How does a protein grip a surface where greasy side chains sit among charged ones? This site on a DUF503 domain-containing protein from Dictyoglomus mixes isoleucines with many acidic residues and an arginine, across strands and nearby loops. A binder has to cover the hydrophobic parts while offering partners to the polar groups it takes away from water.

The target sequence is: MLIGVCRVIISIPDSFSLKEKRKVKRSIVDRVRAKFNVSIAEVDSQEIWNELVLGISMVSTESKHIYEVMSEIIKLIEEQKEAELIDYEIDIL

The starting binder, a nanobody of 121 residues, is: EVQLLESGGGEVQPGGSLRLSCAASGFTVGIALMSWYRQAPGKQREWVSTIQWKGKIVYAESVKGRFTISRDNAKNTLYLQMSSLRAEDTAVYYCAARFRDPDIDRWVEYWGQGTLVTVKP

A model of the two together, with the target as the first chain:
Amino acid sequence: MLIGVCRVIISIPDSFSLKEKRKVKRSIVDRVRAKFNVSIAEVDSQEIWNELVLGISMVSTESKHIYEVMSEIIKLIEEQKEAELIDYEIDIL
Amino acid sequence: EVQLLESGGGEVQPGGSLRLSCAASGFTVGIALMSWYRQAPGKQREWVSTIQWKGKIVYAESVKGRFTISRDNAKNTLYLQMSSLRAEDTAVYYCAARFRDPDIDRWVEYWGQGTLVTVKP
């Protein structure tokens, strides 16, 4: 059993409040959950209104499958107009 | 041992300029995601700017056009050139580094202690 994890750092240049950030977070999280069978949550920077750090996890029997799913999730996040994908890190546990 | 040491803070008039420096040791700034944050007294910390290891630069809208982030890999130093300073820019400015540590194969995060910028009313 393999556990895939991904940490994604996202900047929201036009956010000036936690309310504006939560709208962007909700949009991304809902879109990811609609297409992928993964756990996703904000894992850091909860008090920073213009930065969003997401943690994503999944289980699989193959590392190739984990990288494929995480890559598709990253592409989906890159489509979000209000957000700039800064970096991501994928680990297999 | 990783350290980040900010300097260049001080008092300045509105419309003035300052350059902040963040001297890094224990890692190479060129392999890291390097960021500036700021925190005004009694306020939440705010992200200001990031330079990615491949060189992509992003700014918060509140500072775009006035602040310039840069790095000097030879000096292992991150900079923030601030111009057209306003009272709302008064804050402690923090340097942060995020990178995958090759020795422990994990994502790590380090912060400096901050440097104070005061824009006089």
């Amino acid at each position: 059993m393999l556990i895939g994890v991904c940490r994604v750092i996202i900047s929201i240049p036009d956010s000036f409040s936690l309310k504006e950030k939560r709208k962007v977070k909700r949009s991304i999280v809902d879109r990811v959950r609609a297409k992928f069978n993964v756990s996703i949550a904000e894992v850091d920077s909860q008090e920073i209104w213009n930065e969003l750090v997401l943690g994503i996890s999944m289980v699989s029997t193959e590392s190739k499958h984990i990288y494929e799913v995480m890559s598709e999730i990253i592409k989906l996040i890159e489509e979000q107009k209000e957000a700039e994908l800064i970096d991501y890190e994928i680990d297999i546990l | 041992e990783v350290q980040l040491l900010e300097s260049g803070g001080g008092e300045v008039q509105p419309g003035g300029s300052l350059r902040l420096s963040c001297a890094a040791s224990g890692f190479t700034v060129g392999i890291a995601l390097m960021s500036w944050y700021r925190q005004a007294p009694g306020k939440q910390r705010e992200w200001v700017s990031t330079i990615q290891w491949k060189g992509k630069i992003v700014y918060a809208e509140s500072v775009k056009g006035r602040f310039t982030i840069s790095r000097d890999n030879a000096k292992n130093t991150l900079y923030l050139q601030m111009s057209s300073l306003r009272a709302e820019d008064t804050a402690v400015y923090y340097c942060a580094a995020r990178f995958r540590d090759p020795d422990i194969d994990r994502w790590v995060e380090y912060w400096g202690q901050g440097t104070l910028v005061t824009v006089k009313p």

Numbering is sequential along each chain, with no antibody scheme. Every structure here, like every gain or loss, is a computational estimate rather than a measurement. Each mutant is made from and compared with the working design, the best one so far. All replacements are in the binder's variable loops, CDR1 to CDR3.

## Mutant 1

In CDR2, Gln52 rests against target Ile86 and hydrogen-bonds to its backbone. In CDR3, Glu109 forms a salt bridge with target Arg7 but lies near the like-charged Asp44. How does a mutant with Q52F and E109H compare with the starting design?

It probably underperforms by a wide margin, and no reliable bound arrangement emerges. Phenylalanine has no side-chain hydrogen-bond donor and histidine has no negative charge, so either lost interaction could be responsible. Neither replacement is kept.

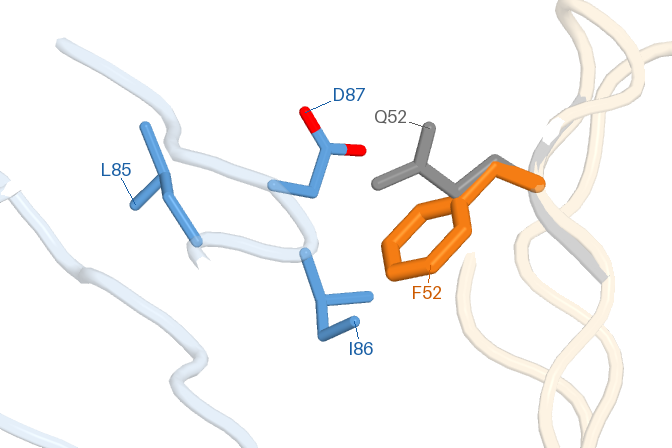
Q52F is overlaid on the starting pose near target Leu85, Ile86 and Asp87, with the old side chain gray, the new one orange and target residues blue. Dashes in these pictures mark polar contacts in a single prediction; the description keeps to bonds found in a majority of the models.

## Mutant 2

Binder Thr50 grazes target Ile86. In CDR3, Arg100 pairs with target Glu89 and Asp91, and Trp107 lies against target Arg7 and Glu89. Are T50F, R100K and W107E bad news for binding?

Yes, predicted binding suffers badly, and the mutant is dropped. Its position on the target is uncertain. A glutamate beside target Glu89 may be repelled, although the other replacements could matter as much.

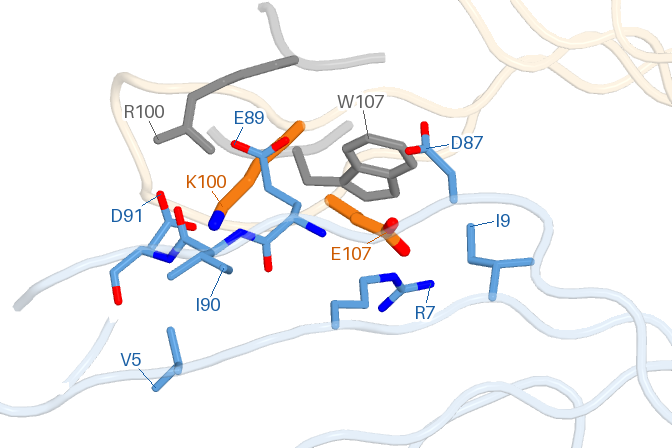
R100K and W107E are overlaid on the starting pose near target Arg7, Asp87, Glu89 and Asp91.

## Mutant 3

Q52F, Y59F and W107M alter the glutamine bonded to target Ile86, a CDR2 tyrosine that brushes target Pro13, and the tryptophan against target Arg7 and Glu89. Does this mutant enhance binding?

No, it is predicted to reduce binding sharply, so the starting design stays. No dependable complex is available to inspect, but losing the glutamine's hydrogen bond or the tryptophan's broad ring is a plausible cost.

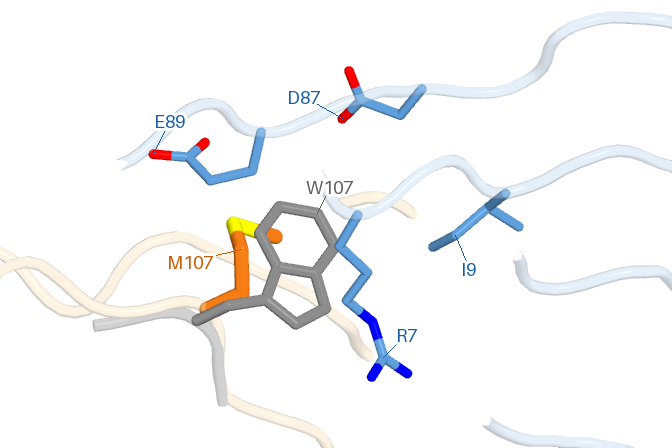
W107M is overlaid on the starting pose among target Arg7, Ile9, Asp87 and Glu89.

## Mutant 4

Arg98 in CDR3 touches target Ile9 and pairs with target Glu51, close to the positive charge of target Arg7. Binder Gln52 bonds to the backbone of target Ile86. Does the mutant with Q52Y and R98H bind less well than the working design?

Yes, far less well in the prediction, and it is set aside without a clear binding mode. Histidine is shorter than arginine and mostly neutral, so it may lose the salt bridge, while tyrosine may not fit where glutamine does.

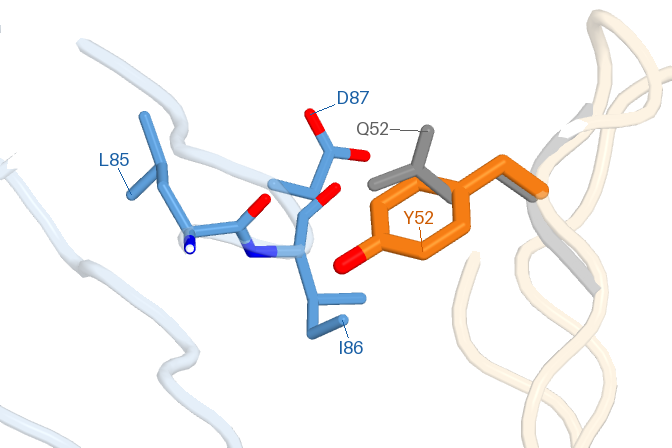
Q52Y is overlaid on the starting pose beside target Leu85, Ile86 and Asp87.

## Mutant 5

Within CDR2, Gln52 contacts target Ile86, whereas Lys54 has no lasting partner on the target. Are Q52R and K54D likely to harm binding?

No, they are predicted to be highly beneficial, and this mutant becomes the working design. Arg52 keeps the hydrogen bond to the backbone of target Ile86, and Asp54 makes no steady contact. These contacts do not explain so large a gain. Arginine may suit the acidic surroundings, but neither replacement can be credited alone.

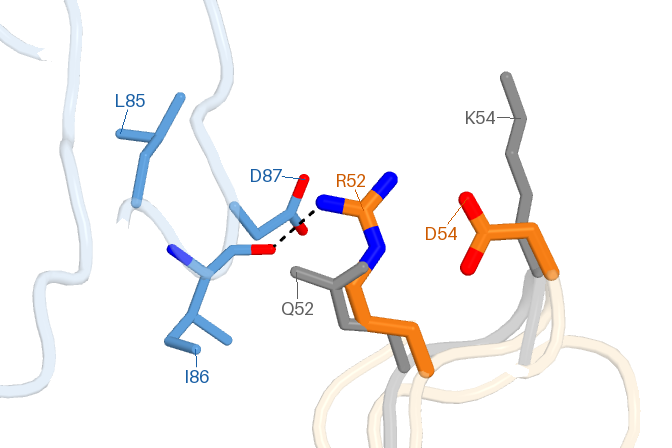
Q52R and K54D are shown with target Leu85, Ile86 and Asp87.

## Mutant 6

Lys56 in CDR2 pairs with target Glu84 and bonds to the backbone of target Leu85, while binder Arg100 bridges to target Glu89 and Asp91. How do K56R and R100T affect the binder?

The mutant probably falls far short of the working design and is not kept. It cannot be placed reliably. Threonine gives up a positive charge, and arginine's broader tip may not reproduce the lysine's geometry.

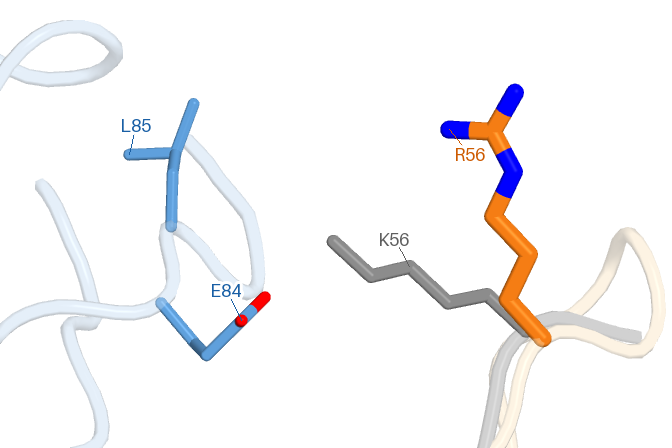
K56R is overlaid on the earlier pose beside target Glu84 and Leu85.

## Mutant 7

Binder Thr50 skims target Ile86, binder Arg98 meets target Ile9 and Glu51, and binder Arg100 pairs with target Glu89 and Asp91. Do T50Y, R98Y and R100K spell trouble for binding?

Yes, computed binding suffers greatly, and the working design stands. With no trustworthy complex, crowding at position 50 and the lost charge at 98 are only candidate explanations.

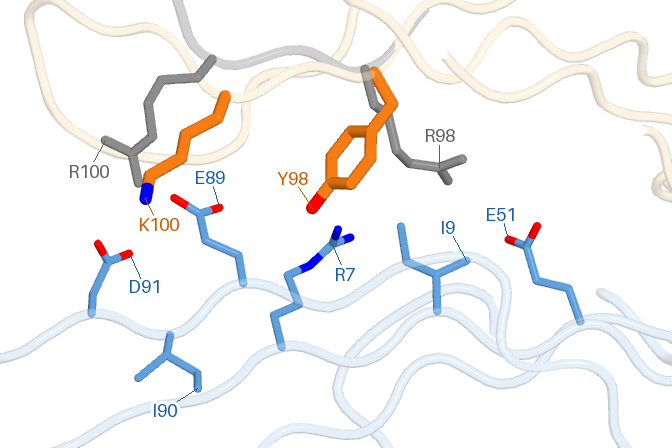
R98Y and R100K are overlaid on the earlier pose near target Ile9, Glu51, Glu89 and Asp91.

## Mutant 8

Val58 in CDR2 nestles against target Glu84 and Ile86. The binder's Arg52 and Arg100 engage the target's Ile86 backbone and its Glu89 and Asp91, respectively. Do R52L, V58I and R100S enhance binding?

No, they are expected to weaken it severely and are discarded. The mutant finds no well-defined placement. Removing two arginines may cost too much attraction to an acidic surface, and the effect of isoleucine's extra carbon cannot be separated from that.

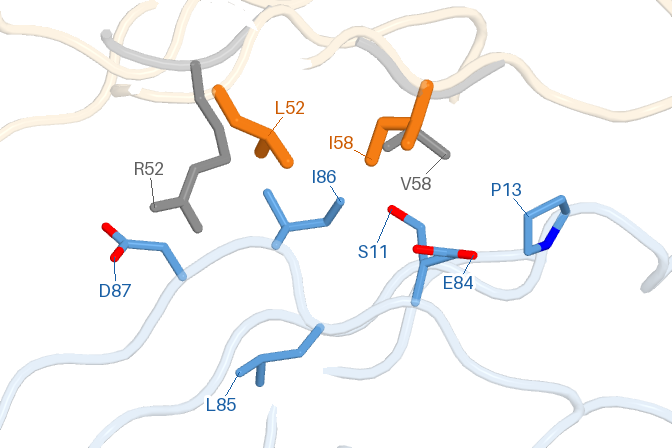
V58I and R52L are overlaid on the earlier pose near target Glu84, Leu85 and Ile86.

## Mutant 9

In the working design, Trp107 touches and hydrogen-bonds to target Glu89, and Arg98 contacts target Ile9 and Glu51. Does the mutant with R98F and W107K bind less well?

Yes, it is modelled to bind less well and is not carried forward. Lys107 forms a salt bridge with target Asp87 and leans on target Glu89, but Phe98 has no steady contact, and binder Glu109 loses its bridge to target Arg7. Those losses may outweigh the new pairing.

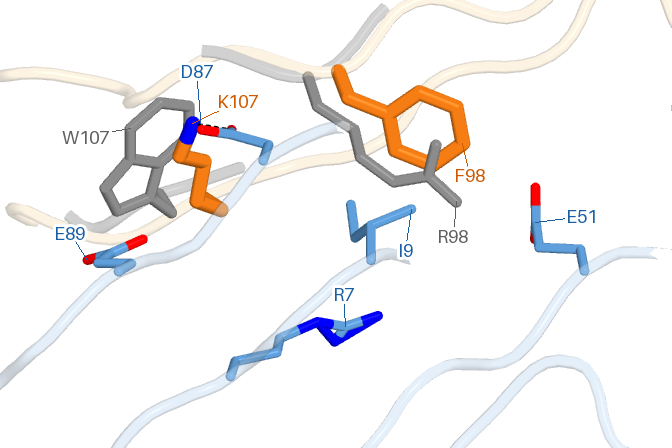
W107K and R98F are shown with target Arg7, Ile9, Glu51, Asp87 and Glu89.

## Mutant 10

In CDR2, Trp53 lies against target Asp87, and Val58 against target Glu84 and Ile86. Are W53T and V58K likely to be harmful?

Yes, the predicted harm is large, and both are left behind. The bound arrangement is unresolved. Threonine offers much less surface than tryptophan, and lysine may fit poorly where a compact side chain meets target Ile86, even with an acid nearby.

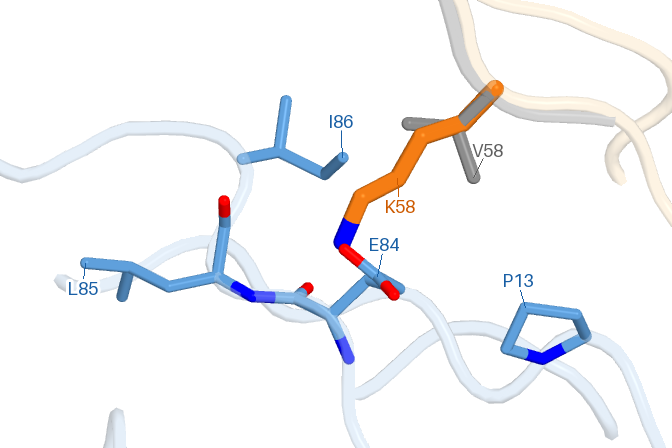
V58K is overlaid on the earlier pose near target Pro13, Glu84, Leu85 and Ile86.

## Mutant 11

Leu33 in CDR1 touches target Ile86 and Asp87. In CDR3, Arg100 pairs with target Glu89 and Asp91, and Trp107 also meets that glutamate. How does a mutant with L33A, R100E and W107K measure up?

It probably outperforms the working design, and it takes over that role. Ala33 only brushes target Ile86, and Glu100 has no steady partner. Lys107 lies along target Asp87 and Glu89, with a salt bridge to the first and a backbone hydrogen bond to the second.

Other contacts shift too. Binder Arg98 now pairs with target Asp87, binder Thr50 settles against target Ile86, and binder Arg52 moves its hydrogen bond to the backbone of target Leu85. The binder's Tyr37 and Val58 lose touch with target Ile48 and Ile86, respectively. The gain may come from this regrouping around Asp87. Since W107K also appears in mutant 9, it does not ensure improvement by itself.

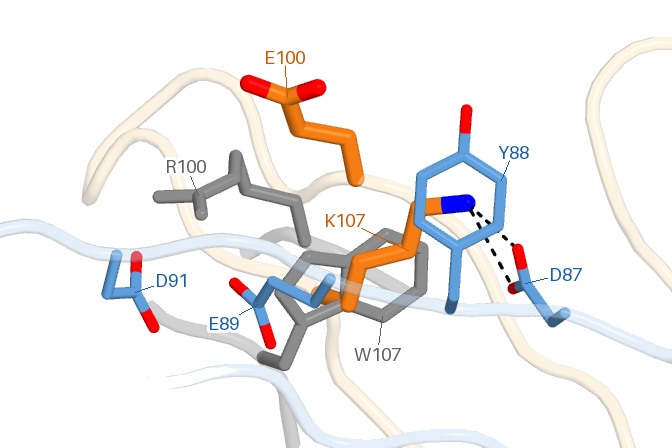
W107K and R100E are shown with target Asp87, Tyr88, Glu89 and Asp91.

## Mutant 12

Binder Arg52 bonds to the backbone of target Leu85, and Arg106 in CDR3 just reaches target Glu89. Are R52T and R106K bad news for binding?

Yes, predicted binding drops steeply, so neither is adopted. No convincing complex forms in the calculation. Threonine may be too short to reach the target backbone, though a contribution from R106K cannot be excluded.

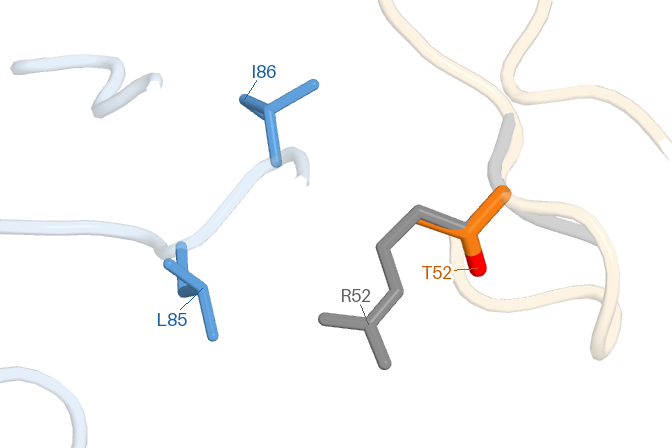
R52T is overlaid on the earlier pose beside target Leu85 and Ile86.

## Mutant 13

Binder Ala33 makes glancing contact with target Ile86, and binder Val58 rests on target Glu84. Do A33L and V58T enhance binding?

No, they greatly reduce computed binding, and the working design is unchanged. The mutant's placement is uncertain. Leucine is accommodated at 33 in earlier designs but may no longer fit the shifted interface. Alternatively, threonine's hydroxyl may be unwelcome where valine has a methyl group.

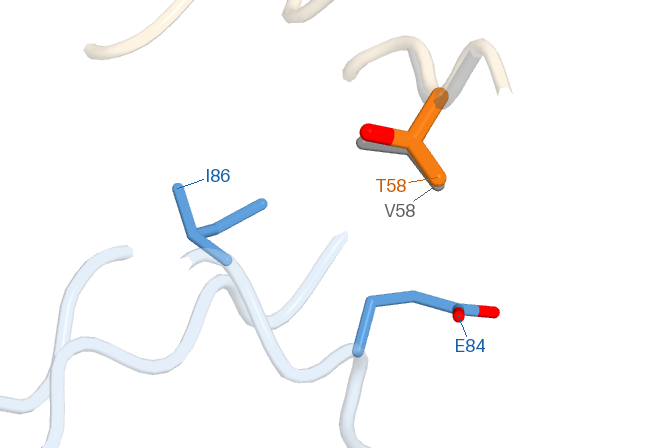
V58T is overlaid on the earlier pose beside target Glu84 and Ile86.

## Mutant 14

Binder Val58 sits against target Glu84, while binder Arg98 touches target Ile9 and pairs with target Asp87. Does the mutant with V58R and R98W bind less well?

Yes, it is expected to bind far less well and is dropped. Its contacts cannot be read with confidence. Tryptophan removes a positive charge near target Arg7 but also forfeits the salt bridge, and arginine may be too large for position 58.

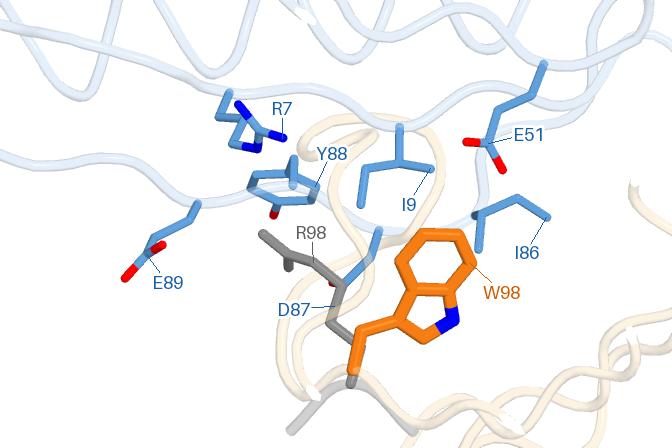
R98W is overlaid on the earlier pose near target Arg7, Ile9, Glu51 and Asp87.

## Mutant 15

The binder's Thr50 and Val58 touch target Ile86 and Glu84, respectively, and its Lys107 engages target Asp87 and Glu89. Are T50K, V58Y and K107N likely to hurt binding?

Yes, they are predicted to hurt it badly, and none is retained. No reliable complex emerges. Asparagine cannot supply the salt bridge to target Asp87, and the two larger CDR2 side chains may crowd the target strand.

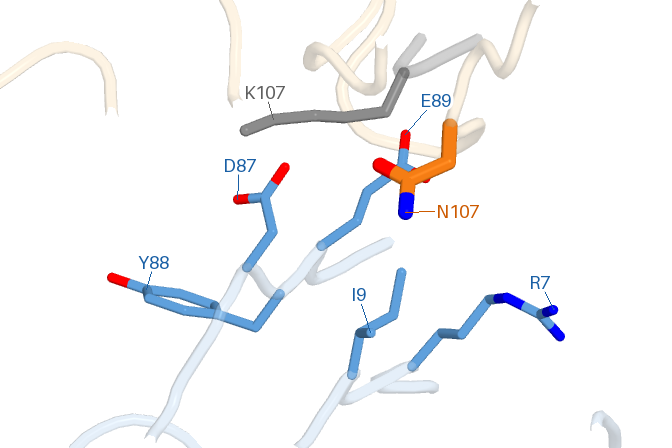
K107N is overlaid on the earlier pose near target Asp87, Tyr88 and Glu89.

## Mutant 16

Binder Arg52 bonds to the backbone of target Leu85, and binder Arg98 contacts target Ile9 and Asp87. How does a mutant with R52K and R98K compare with the working design?

It probably underperforms by a long way and is not kept. The binder sits differently on the target. Lys52 pairs with target Glu84, bonds to the Leu85 backbone and touches Ile86. Lys98 pairs with target Asp87, and both touches target Tyr88 and bonds to its backbone. These reasonable contacts do not explain the loss, but the result suggests that charge alone is insufficient at one or both positions.

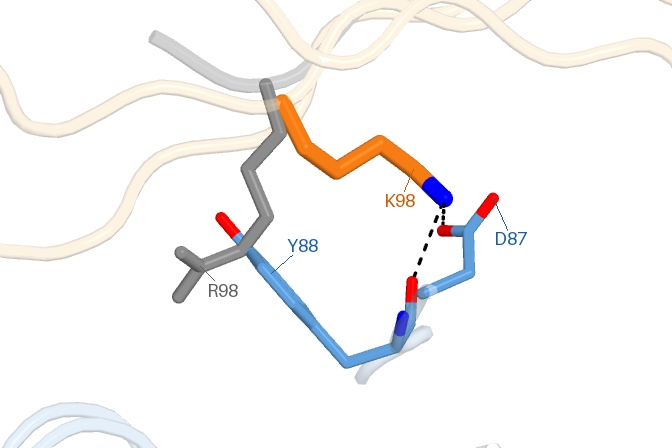
R98K is shown near target Asp87 and Tyr88, with the old binder laid onto the new pose.

## The resulting design

Mutant 11 ranks best overall, differing from the start by L33A, Q52R, K54D, R100E and W107K. It is predicted to bind far better than the starting design, with moderate confidence in the modelled interface.

Its sequence is: EVQLLESGGGEVQPGGSLRLSCAASGFTVGIAAMSWYRQAPGKQREWVSTIRWDGKIVYAESVKGRFTISRDNAKNTLYLQMSSLRAEDTAVYYCAARFEDPDIDRKVEYWGQGTLVTVKP

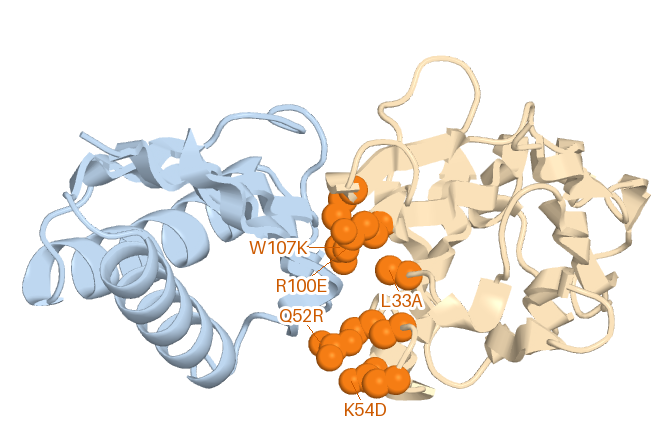
The whole final complex shows the target in pale blue and the binder in pale orange, with side chains that differ from the start as orange spheres.

## What the target wants

The predictions favor positive side chains along the target strand from Glu84 to Glu89. Binder Lys56 pairs with target Glu84, binder Arg52 bonds to the target's Leu85 backbone, and binder Arg98 and Lys107 converge on target Asp87. The binder's compact Thr50 and Val58 supply packing against target Ile86 and Glu84.

The framework, never varied here, carries the rest. Its aromatic Tyr37 bonds to target Glu51, and its Trp47 covers target Ser11, Pro13 and Asn50. Its polar Gln44, Glu46 and Glu61 meet the target loops at Glu47, Trp49 and Pro13, respectively.

Because every mutant combines replacements, advice on single positions remains an inference. Salt bridges from binder position 100 appear dispensable, at least alongside Ala33 and Lys107. The predictions favor keeping arginine at 52 and 98, valine at 58 and lysine at 107, while avoiding bulk at 50, aromatic rings at 52 or 98, and the exchange of both those arginines for lysine.